Side-chain preferences of a minibinder against a DUF192 protein

The target is a DUF192 domain-containing protein from Alcanivoracaceae: MRVRVDDRPTLICAEAARHYRRRLVGLIGRARLAPDQALWIPHCRSIHMFFMRFAIDAVFLDAHGRVLRVHAGLKPWRTATVWRARSVLELAVGTAADLGIKENSHVQIVADSNADRAAQRLRL

The starting design is a minibinder of 85 residues: NEEEAALMIMMALAFNFKTIKEAIEFAETNKAFEKYKIEPKEIKKGLLLRFESKKSVLYFLFKADEEGEEIFVERLTKEEYEKLQ

This is the structural model for those sequences.
Amino acid sequence: MRVRVDDRPTLICAEAARHYRRRLVGLIGRARLAPDQALWIPHCRSIHMFFMRFAIDAVFLDAHGRVLRVHAGLKPWRTATVWRARSVLELAVGTAADLGIKENSHVQIVADSNADRAAQRLRL
Amino acid sequence: NEEEAALMIMMALAFNFKTIKEAIEFAETNKAFEKYKIEPKEIKKGLLLRFESKKSVLYFLFKADEEGEEIFVERLTKEEYEKLQ
């Protein structure tokens, strides 16, 4: 999936984390989140940094993709809950600022095209 | 152990209270963490919480906005707690 901000495309690839166990395994073993990688957590209003070993940028979204809150550089042993949130986008530290993501920005998570997936694999 | 206790306290703070008043009442009427003496202290930035047992002392900051839109919970070191008092 691809991230768009205020109808602008970005180079950020989002992975959806629909299950607690997948989120836990996917991030705990990492030293960091790569600058072009994101984790999108649907049906989520809280973030818990208990088992993380690095900070992230956390973006809280409503049902329409409007940004309700940005927690830049959210460290381990922190929790944040945004009661109106419907999903959370986790980014590498500094990425929210680099993309101009702030409160009331519009963030879209869109399916990758086959061409986009092929281009991503060639870059690896 | 101390890390499991910290996790349980953080989860209770994160899921059960939306306001500073609720968190103070919890601290004053504490039934859930009976091995701990809980000392709340309201400061400009939110609510400091000191959890003392026979074996350890744990420190937290609980924040809630006035509109009830967000809460934030942070585990503190002793030094961070003392600087915020």
């Amino acid at each position: 999936m691809r991230v768009r901000v205020d109808d602008r495309p970005t180079l950020i690839c989002a992975e959806a984390a629909r299950h607690y166990r997948r989120r836990l395994v996917g991030l705990i073993g990492r030293a960091r989140l790569a600058p072009d990688q994101a984790l999108w957590i649907p049906h989520c209003r809280s973030i818990h940094m208990f088992f993380m070993r690095f900070a992230i940028d956390a973006v809280f979204l409503d049902a329409h993709g409007r940004v309700l809150r940005v927690h830049a550089g959210l460290k381990p042993w922190r929790t944040a809950t945004v009661w109106r949130a419907r999903s959370v986008l986790e980014l590498a530290v500094g990425t929210a600022a680099d993309l101009g993501i702030k409160e009331n920005s519009h963030v879209q998570i869109v399916a990758d095209s086959n061409a986009d997936r092929a281009a991503q694999r060639l870059r690896l | 152990n101390e890390e499991e206790a910290a996790l349980m306290i953080m989860m209770a703070l994160a899921f059960n209270f939306k306001t500073i008043k609720e968190a103070i009442e919890f601290a004053e009427t504490n039934k859930a963490f009976e091995k701990y003496k809980i000392e709340p202290k309201e400061i400009k930035k939110g609510l400091l919480l000191r959890f003392e047992s026979k074996k350890s002392v744990l420190y937290f900051l609980f924040k809630a906005d006035e509109e009830g839109e967000e809460i934030f919970v942070e585990r503190l070191t002793k030094e961070e707690y003392e600087k915020l008092q």

All the structures and binding outcomes here are computed predictions, with no experimental measurements behind them.

The site centres on a target strand running from Trp77 to Val82, with Trp83 in the loop just beyond. The binder lays strand 4 and the preceding loop, residues 69 to 75, alongside it and pairs with it through backbone hydrogen bonds. Side chains from this stretch reach the target's Arg69, His71, Leu74, Arg78 and Arg84. The binder's first helix lies across target residues His48, Phe50 and Trp77, and the loop after that helix meets Trp83. Each variant carries a single mutation and is compared with the parent sequence, meaning the best design up to that point.

The first variant changes Lys18 to Gly in the loop after helix 1, where the lysine rests against the target's Trp83. Introducing this mutation is predicted to lower binding sharply. The variant has no reliable bound pose, so its contacts cannot be read. Glycine removes the methylene groups that can lie along an indole ring and also makes the loop more flexible, and either effect could be responsible.

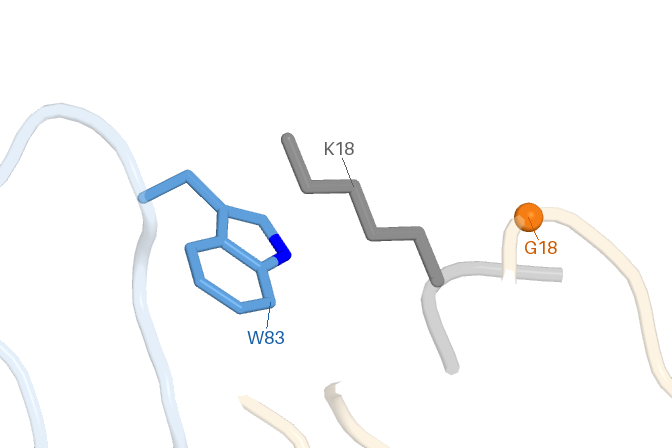
Lys18 to Gly, laid onto the parent's pose near target Trp83, with the old side chain in gray, the new residue in orange and the target in blue. Here and below, any dashes link polar atoms that lie close in one sampled model; a bond that most other predictions lack is treated as absent in the text.

On strand 4, Arg75 to Phe replaces a residue that lies against the target's Trp77 and shares a backbone hydrogen bond with it. With this mutation engineered in, the target is expected to find the binder a far looser partner. No convincing arrangement of the complex emerges. A neighbouring tryptophan may seem to invite another aromatic ring, but the flexible arginine probably fits against it in a way that phenylalanine cannot copy.

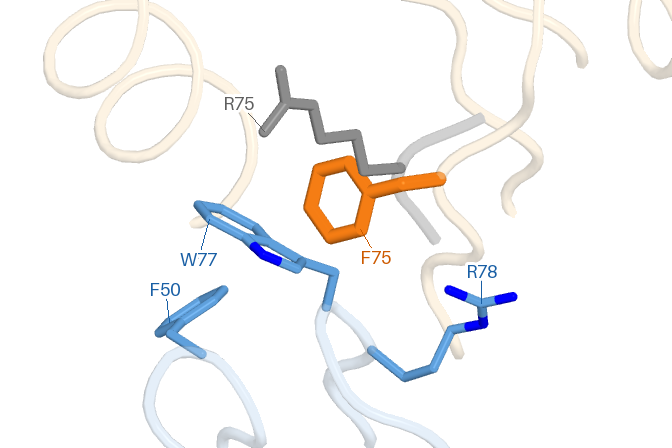
Arg75 to Phe, laid onto the parent's pose, with target Phe50, Trp77 and Arg78.

At the other end of that strand comes Glu70 to Val. The glutamate forms a salt bridge with the target's Arg69, hydrogen bonds to its His71 and packs against its Arg69 and Val82. Modelled binding after this mutation deteriorates greatly, and the binder's placement becomes uncertain. Valine generally suits a strand, but it presumably lacks both the reach and the charge to engage the arginine.

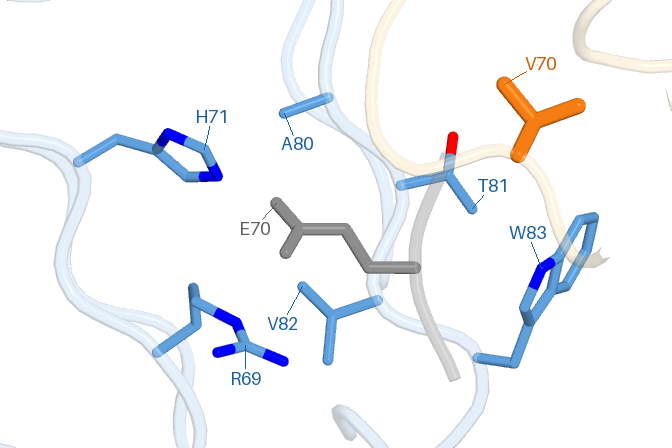
Glu70 to Val, superposed on the parent's pose, with target residues including Arg69, His71 and Val82.

Next door, Ile71 to Asn alters a binder residue that pairs with the backbone of target Thr81 and leans on Thr81 and Trp83. Predicted binding by this variant far surpasses that of the parent sequence. Asparagine keeps the backbone pairing and trades the packing for a side-chain hydrogen bond to Thr81. Elsewhere, binder Ala14 now meets target Thr79 and bonds through its backbone to Thr81, binder Phe15 moves from target His48 to Ser46, and binder Glu70 loses its bond to target His71. A compact polar group probably suits the threonine hydroxyl and lets the helix settle against the target strand. Asn71 is carried forward.

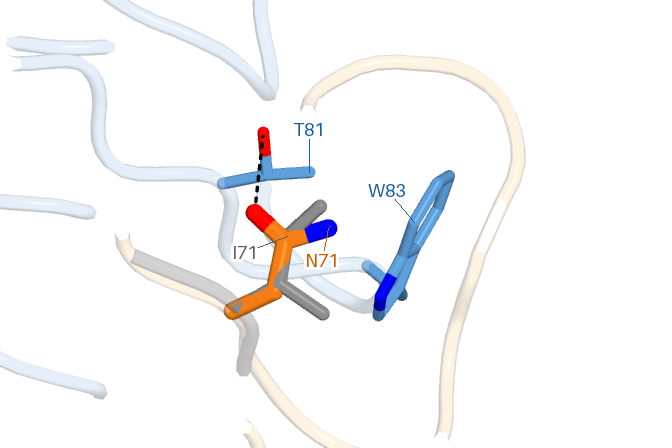
Ile71 to Asn beside target Thr81 and Trp83.

Phe72 to Glu exchanges a ring on strand 4 that spreads over the target's His71, Leu74, Arg78, Thr79 and Ala80. Following this mutation, the binder is predicted to bind more weakly. The glutamate makes a salt bridge to target Arg69 but keeps only His71 of its former neighbours. Binder Val73 gains a backbone hydrogen bond to target Thr79, while binder Arg75 stops packing against Trp77. The new polar contacts apparently do not repay the loss of a broad, largely nonpolar one.

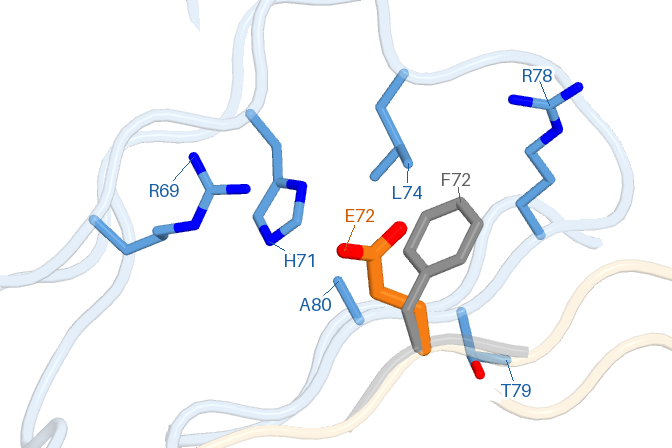
Phe72 to Glu among target Arg69, His71, Leu74, Arg78, Thr79 and Ala80.

In helix 1, Phe15 to Glu makes the same substitution at a residue now resting on the target's Ser46. If tested, this variant is expected to come out ahead of the parent sequence. The glutamate hydrogen bonds to target Ser46 and His48 and also lies against the histidine. A hydroxyl and an imidazole can both donate hydrogen bonds, so a carboxylate likely makes better use of this patch than a phenyl ring does. Glu15 joins Asn71 in the parent sequence.

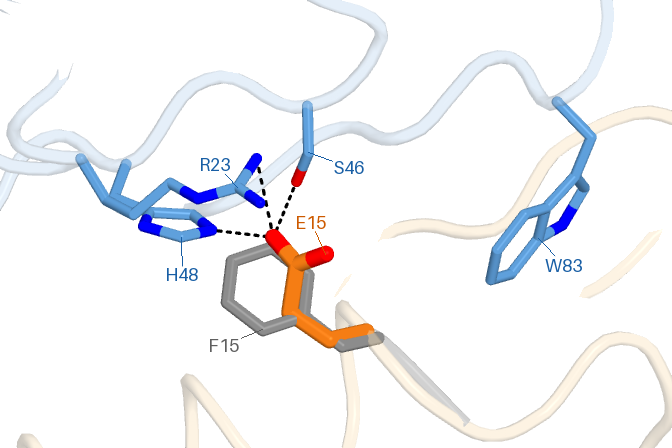
Phe15 to Glu with target Arg23, Ser46, His48 and Trp83.

Near the start of the helix, Glu3 to Met changes a residue that only grazes the target's Trp77. Introducing it leaves computed binding about where it was. Methionine does settle against the tryptophan, but a contact at the rim of the interface may be too exposed to add much. The parent sequence keeps Glu3.

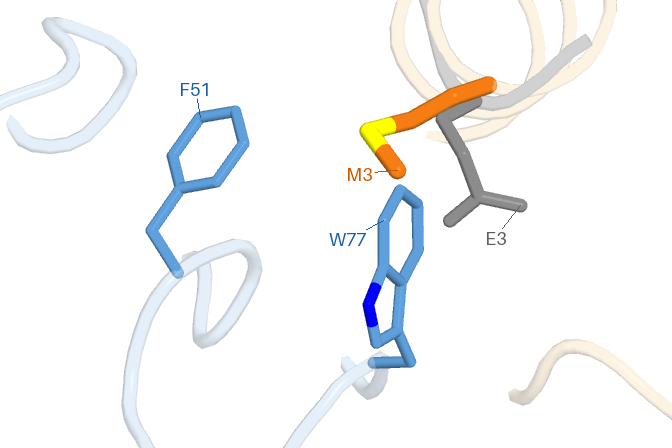
Glu3 to Met near target Phe51 and Trp77.

Arg75 to Glu returns to the strand residue that holds target Trp77 by packing and backbone pairing. The target is predicted to find this variant a looser partner. The glutamate hardly reaches the tryptophan, and the backbone hydrogen bond is gone. The binder's Ala6 and Leu7 also lose contact with that ring, although its Glu3 gains it. Since phenylalanine also fares poorly here, arginine's combination of length, flexibility and positive charge seems to help secure this end of the strand.

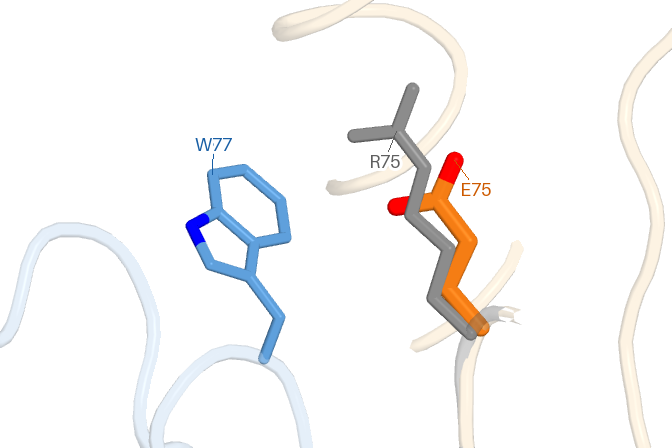
Arg75 to Glu next to target Trp77.

Phe17 to Pro falls in the loop after helix 1, where the phenylalanine makes only glancing contact with target Trp83. Predicted binding after the mutation remains comparable. Proline is just as peripheral, which suggests that this side chain contributes little and that the loop tolerates a stiffer backbone here. The mutation is not kept.

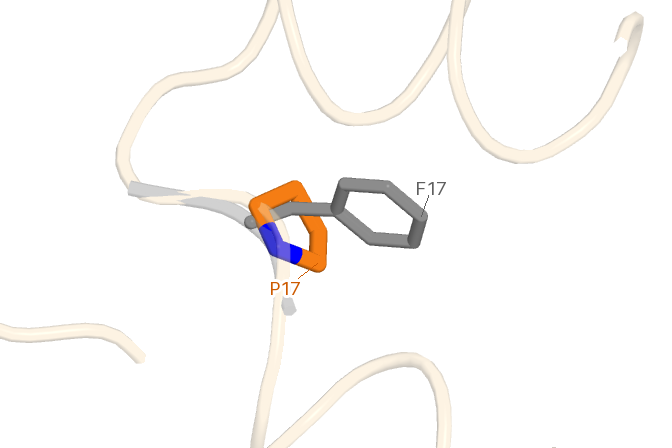
Phe17 to Pro, with no target residue close enough to be drawn.

Lys18 to Arg revisits the adjacent loop residue, which lies on the target's Trp83. Modelled binding by this variant resembles that of the parent sequence, and Lys18 stays. Arginine covers the same ring. Set beside the glycine result, this suggests that the position needs a long side chain against the indole and that either basic residue will serve.

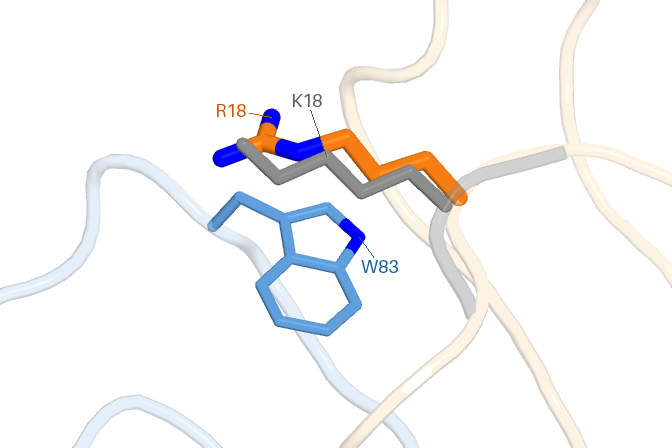
Lys18 to Arg beside target Trp83.

Glu69 to Phe sits in the loop leading into strand 4, at a residue whose backbone hydrogen bonds to that of target Trp83. With this mutation, the binder is expected to bind much more weakly. The backbone bond survives, the ring packs against target Val82 and Arg84, and binder Val73 gains a backbone bond to target Thr79. However, binder Leu7 leaves target Trp77 and binder Glu15 loses its bond to target Ser46, so the ring may shift the whole binder. Removing an acid near Arg84 could also matter, though their salt bridge in the starting design is already absent from the parent.

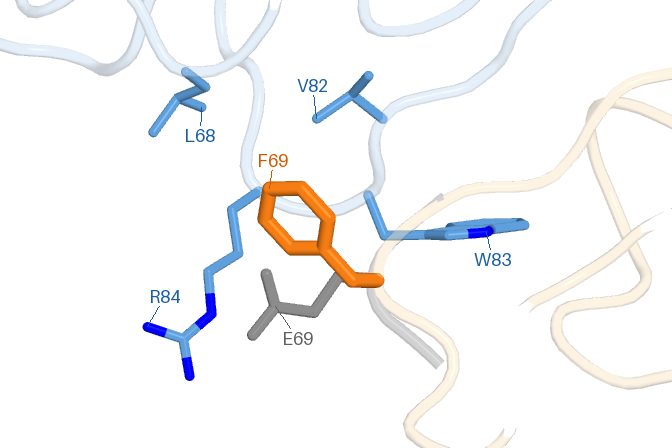
Glu69 to Phe with target Leu68, Val82, Trp83 and Arg84.

Met10 to Phe alters a helix residue nestled among the target's Phe50, Trp77, Arg78 and Thr79. The prediction puts this variant far behind the parent sequence. Phenylalanine touches the same residues, but binder Ala6 and Arg75 no longer pack against Trp77, and the bond from binder Glu15 to target Ser46 is lost. Methionine can bend to fit this space, whereas a rigid ring probably props the surrounding surfaces apart.

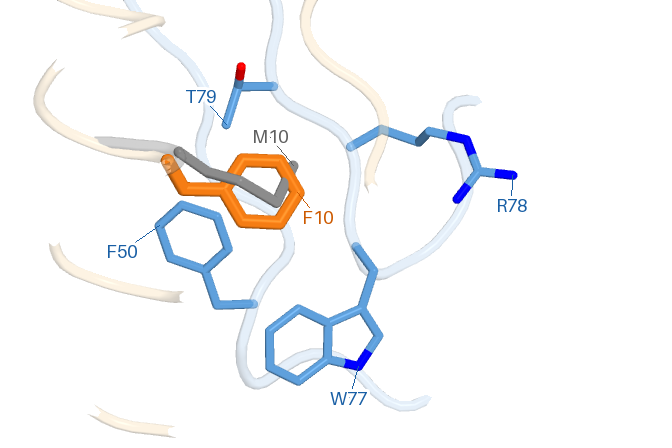
Met10 to Phe amid target Phe50, Trp77, Arg78 and Thr79.

One residue along, Met11 to Ile changes a side chain lying across target His48 and Phe50. Introducing it is predicted to leave binding essentially intact. Isoleucine keeps both partners, and binder Leu7 slips off target Trp77 at no evident cost. This position appears to accept an aliphatic side chain of a different shape, but with nothing gained, Met11 is retained.

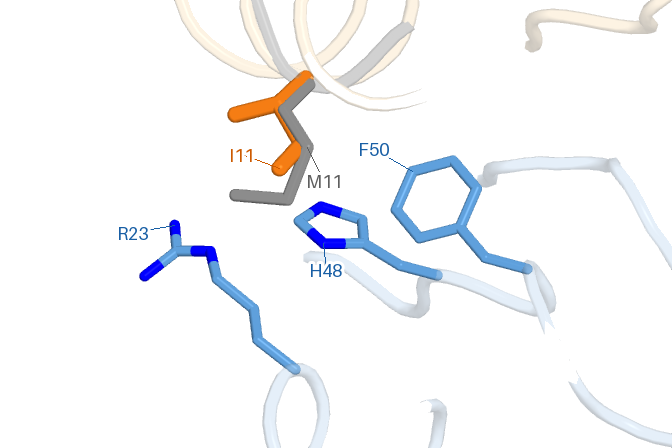
Met11 to Ile with target Arg23, His48 and Phe50.

Asn71 to His replaces the strand residue that bonds to target Thr81 through both backbone and side chain. In the modelled complex, the target finds this binder a much looser partner. Histidine keeps those bonds, adds another to target Trp83 and packs against both residues. Meanwhile binder Met10 loses target Thr79, and binder Glu15 loses its bond to target Ser46. The larger side chain likely makes its local contacts at the expense of the helix's fit.

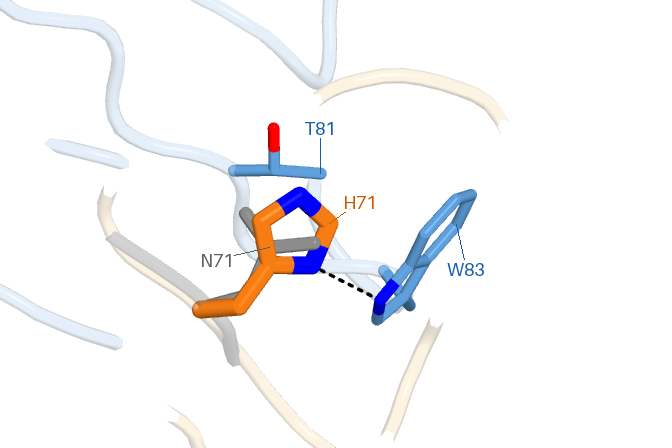
Asn71 to His beside target Thr81 and Trp83.

Ala14 to Gln enlarges a helix residue that touches target Thr79 and hydrogen bonds through its backbone to Thr81. Computed binding after this mutation deteriorates. Glutamine preserves both contacts, but the neighbouring Glu15 loses its hydrogen bonds to target Ser46 and His48. Alanine's small size probably allows the close approach that those bonds require.

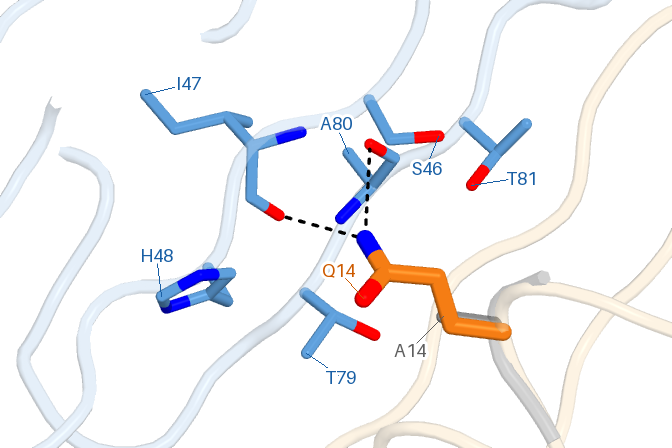
Ala14 to Gln with target residues including Ser46, His48, Thr79 and Thr81.

Glu70 to Lys reverses the charge of the strand residue that forms a salt bridge with target Arg69 and lies against Arg69 and Val82. Predicted binding by this variant trails that of the parent sequence. Lysine maintains the packing but puts a positive charge near the arginine, a plausible source of the loss. Valine cost more, albeit in an earlier parent, which hints that length matters here as well as charge.

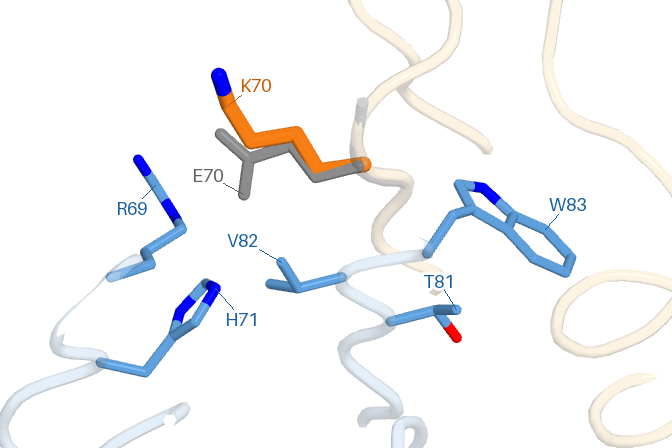
Glu70 to Lys with target residues including Arg69, His71 and Val82.

Asn71 to Tyr puts a phenol in place of the binder amide that hydrogen bonds to target Thr81. Following this mutation, the binder is predicted to bind far more weakly. There is no trustworthy pose to inspect, but crowding would fit the series, since isoleucine, histidine and tyrosine are all bulkier than asparagine and all do much worse.

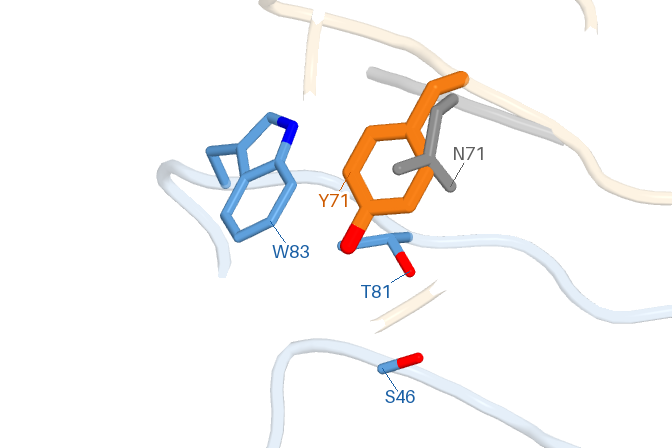
Asn71 to Tyr, laid onto the parent's pose, with target Ser46, Thr81 and Trp83.

The best design overall carries Ile71 to Asn and Phe15 to Glu. Its interface is modelled with confidence, and it is predicted to bind far better than the starting design.

Its sequence is: NEEEAALMIMMALAENFKTIKEAIEFAETNKAFEKYKIEPKEIKKGLLLRFESKKSVLYFLFKADEEGEENFVERLTKEEYEKLQ

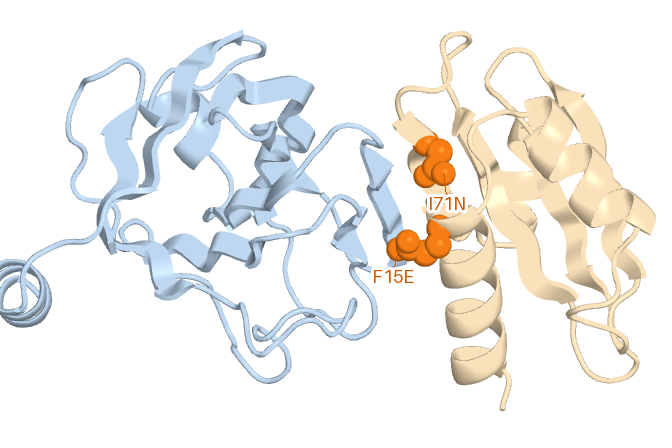
The whole final complex, with the target in pale blue, the binder in pale orange and the mutated side chains, Glu15 and Asn71, as orange spheres.

The predictions favor a binder that pairs residues 69 to 75 with the target backbone from Trp77 to Trp83 and seats a helix close alongside. Where helix and strand meet target Thr81, they favor a small polar asparagine at binder position 71 and alanine at 14. Acidic side chains suit position 15, facing target Ser46 and His48, and position 70, facing target Arg69, and glutamate is much preferred to phenylalanine at 69. The packing is best supplied by phenylalanine at binder position 72, flexible methionine at 10, arginine at 75 against target Trp77, and lysine or arginine at 18 against target Trp83. Binder positions 3, 11 and 17 tolerate the substitutions tried.

The same predictions argue against extra bulk at 10, 14, 69 or 71, stripping away the side chain at 18, a short hydrophobic or a basic residue at 70, an acid at 72, and an acid or a phenyl ring at 75. A mutation can add contacts of its own and still weaken predicted binding, so each side chain is best judged by how well the helix and strand sit on the target together.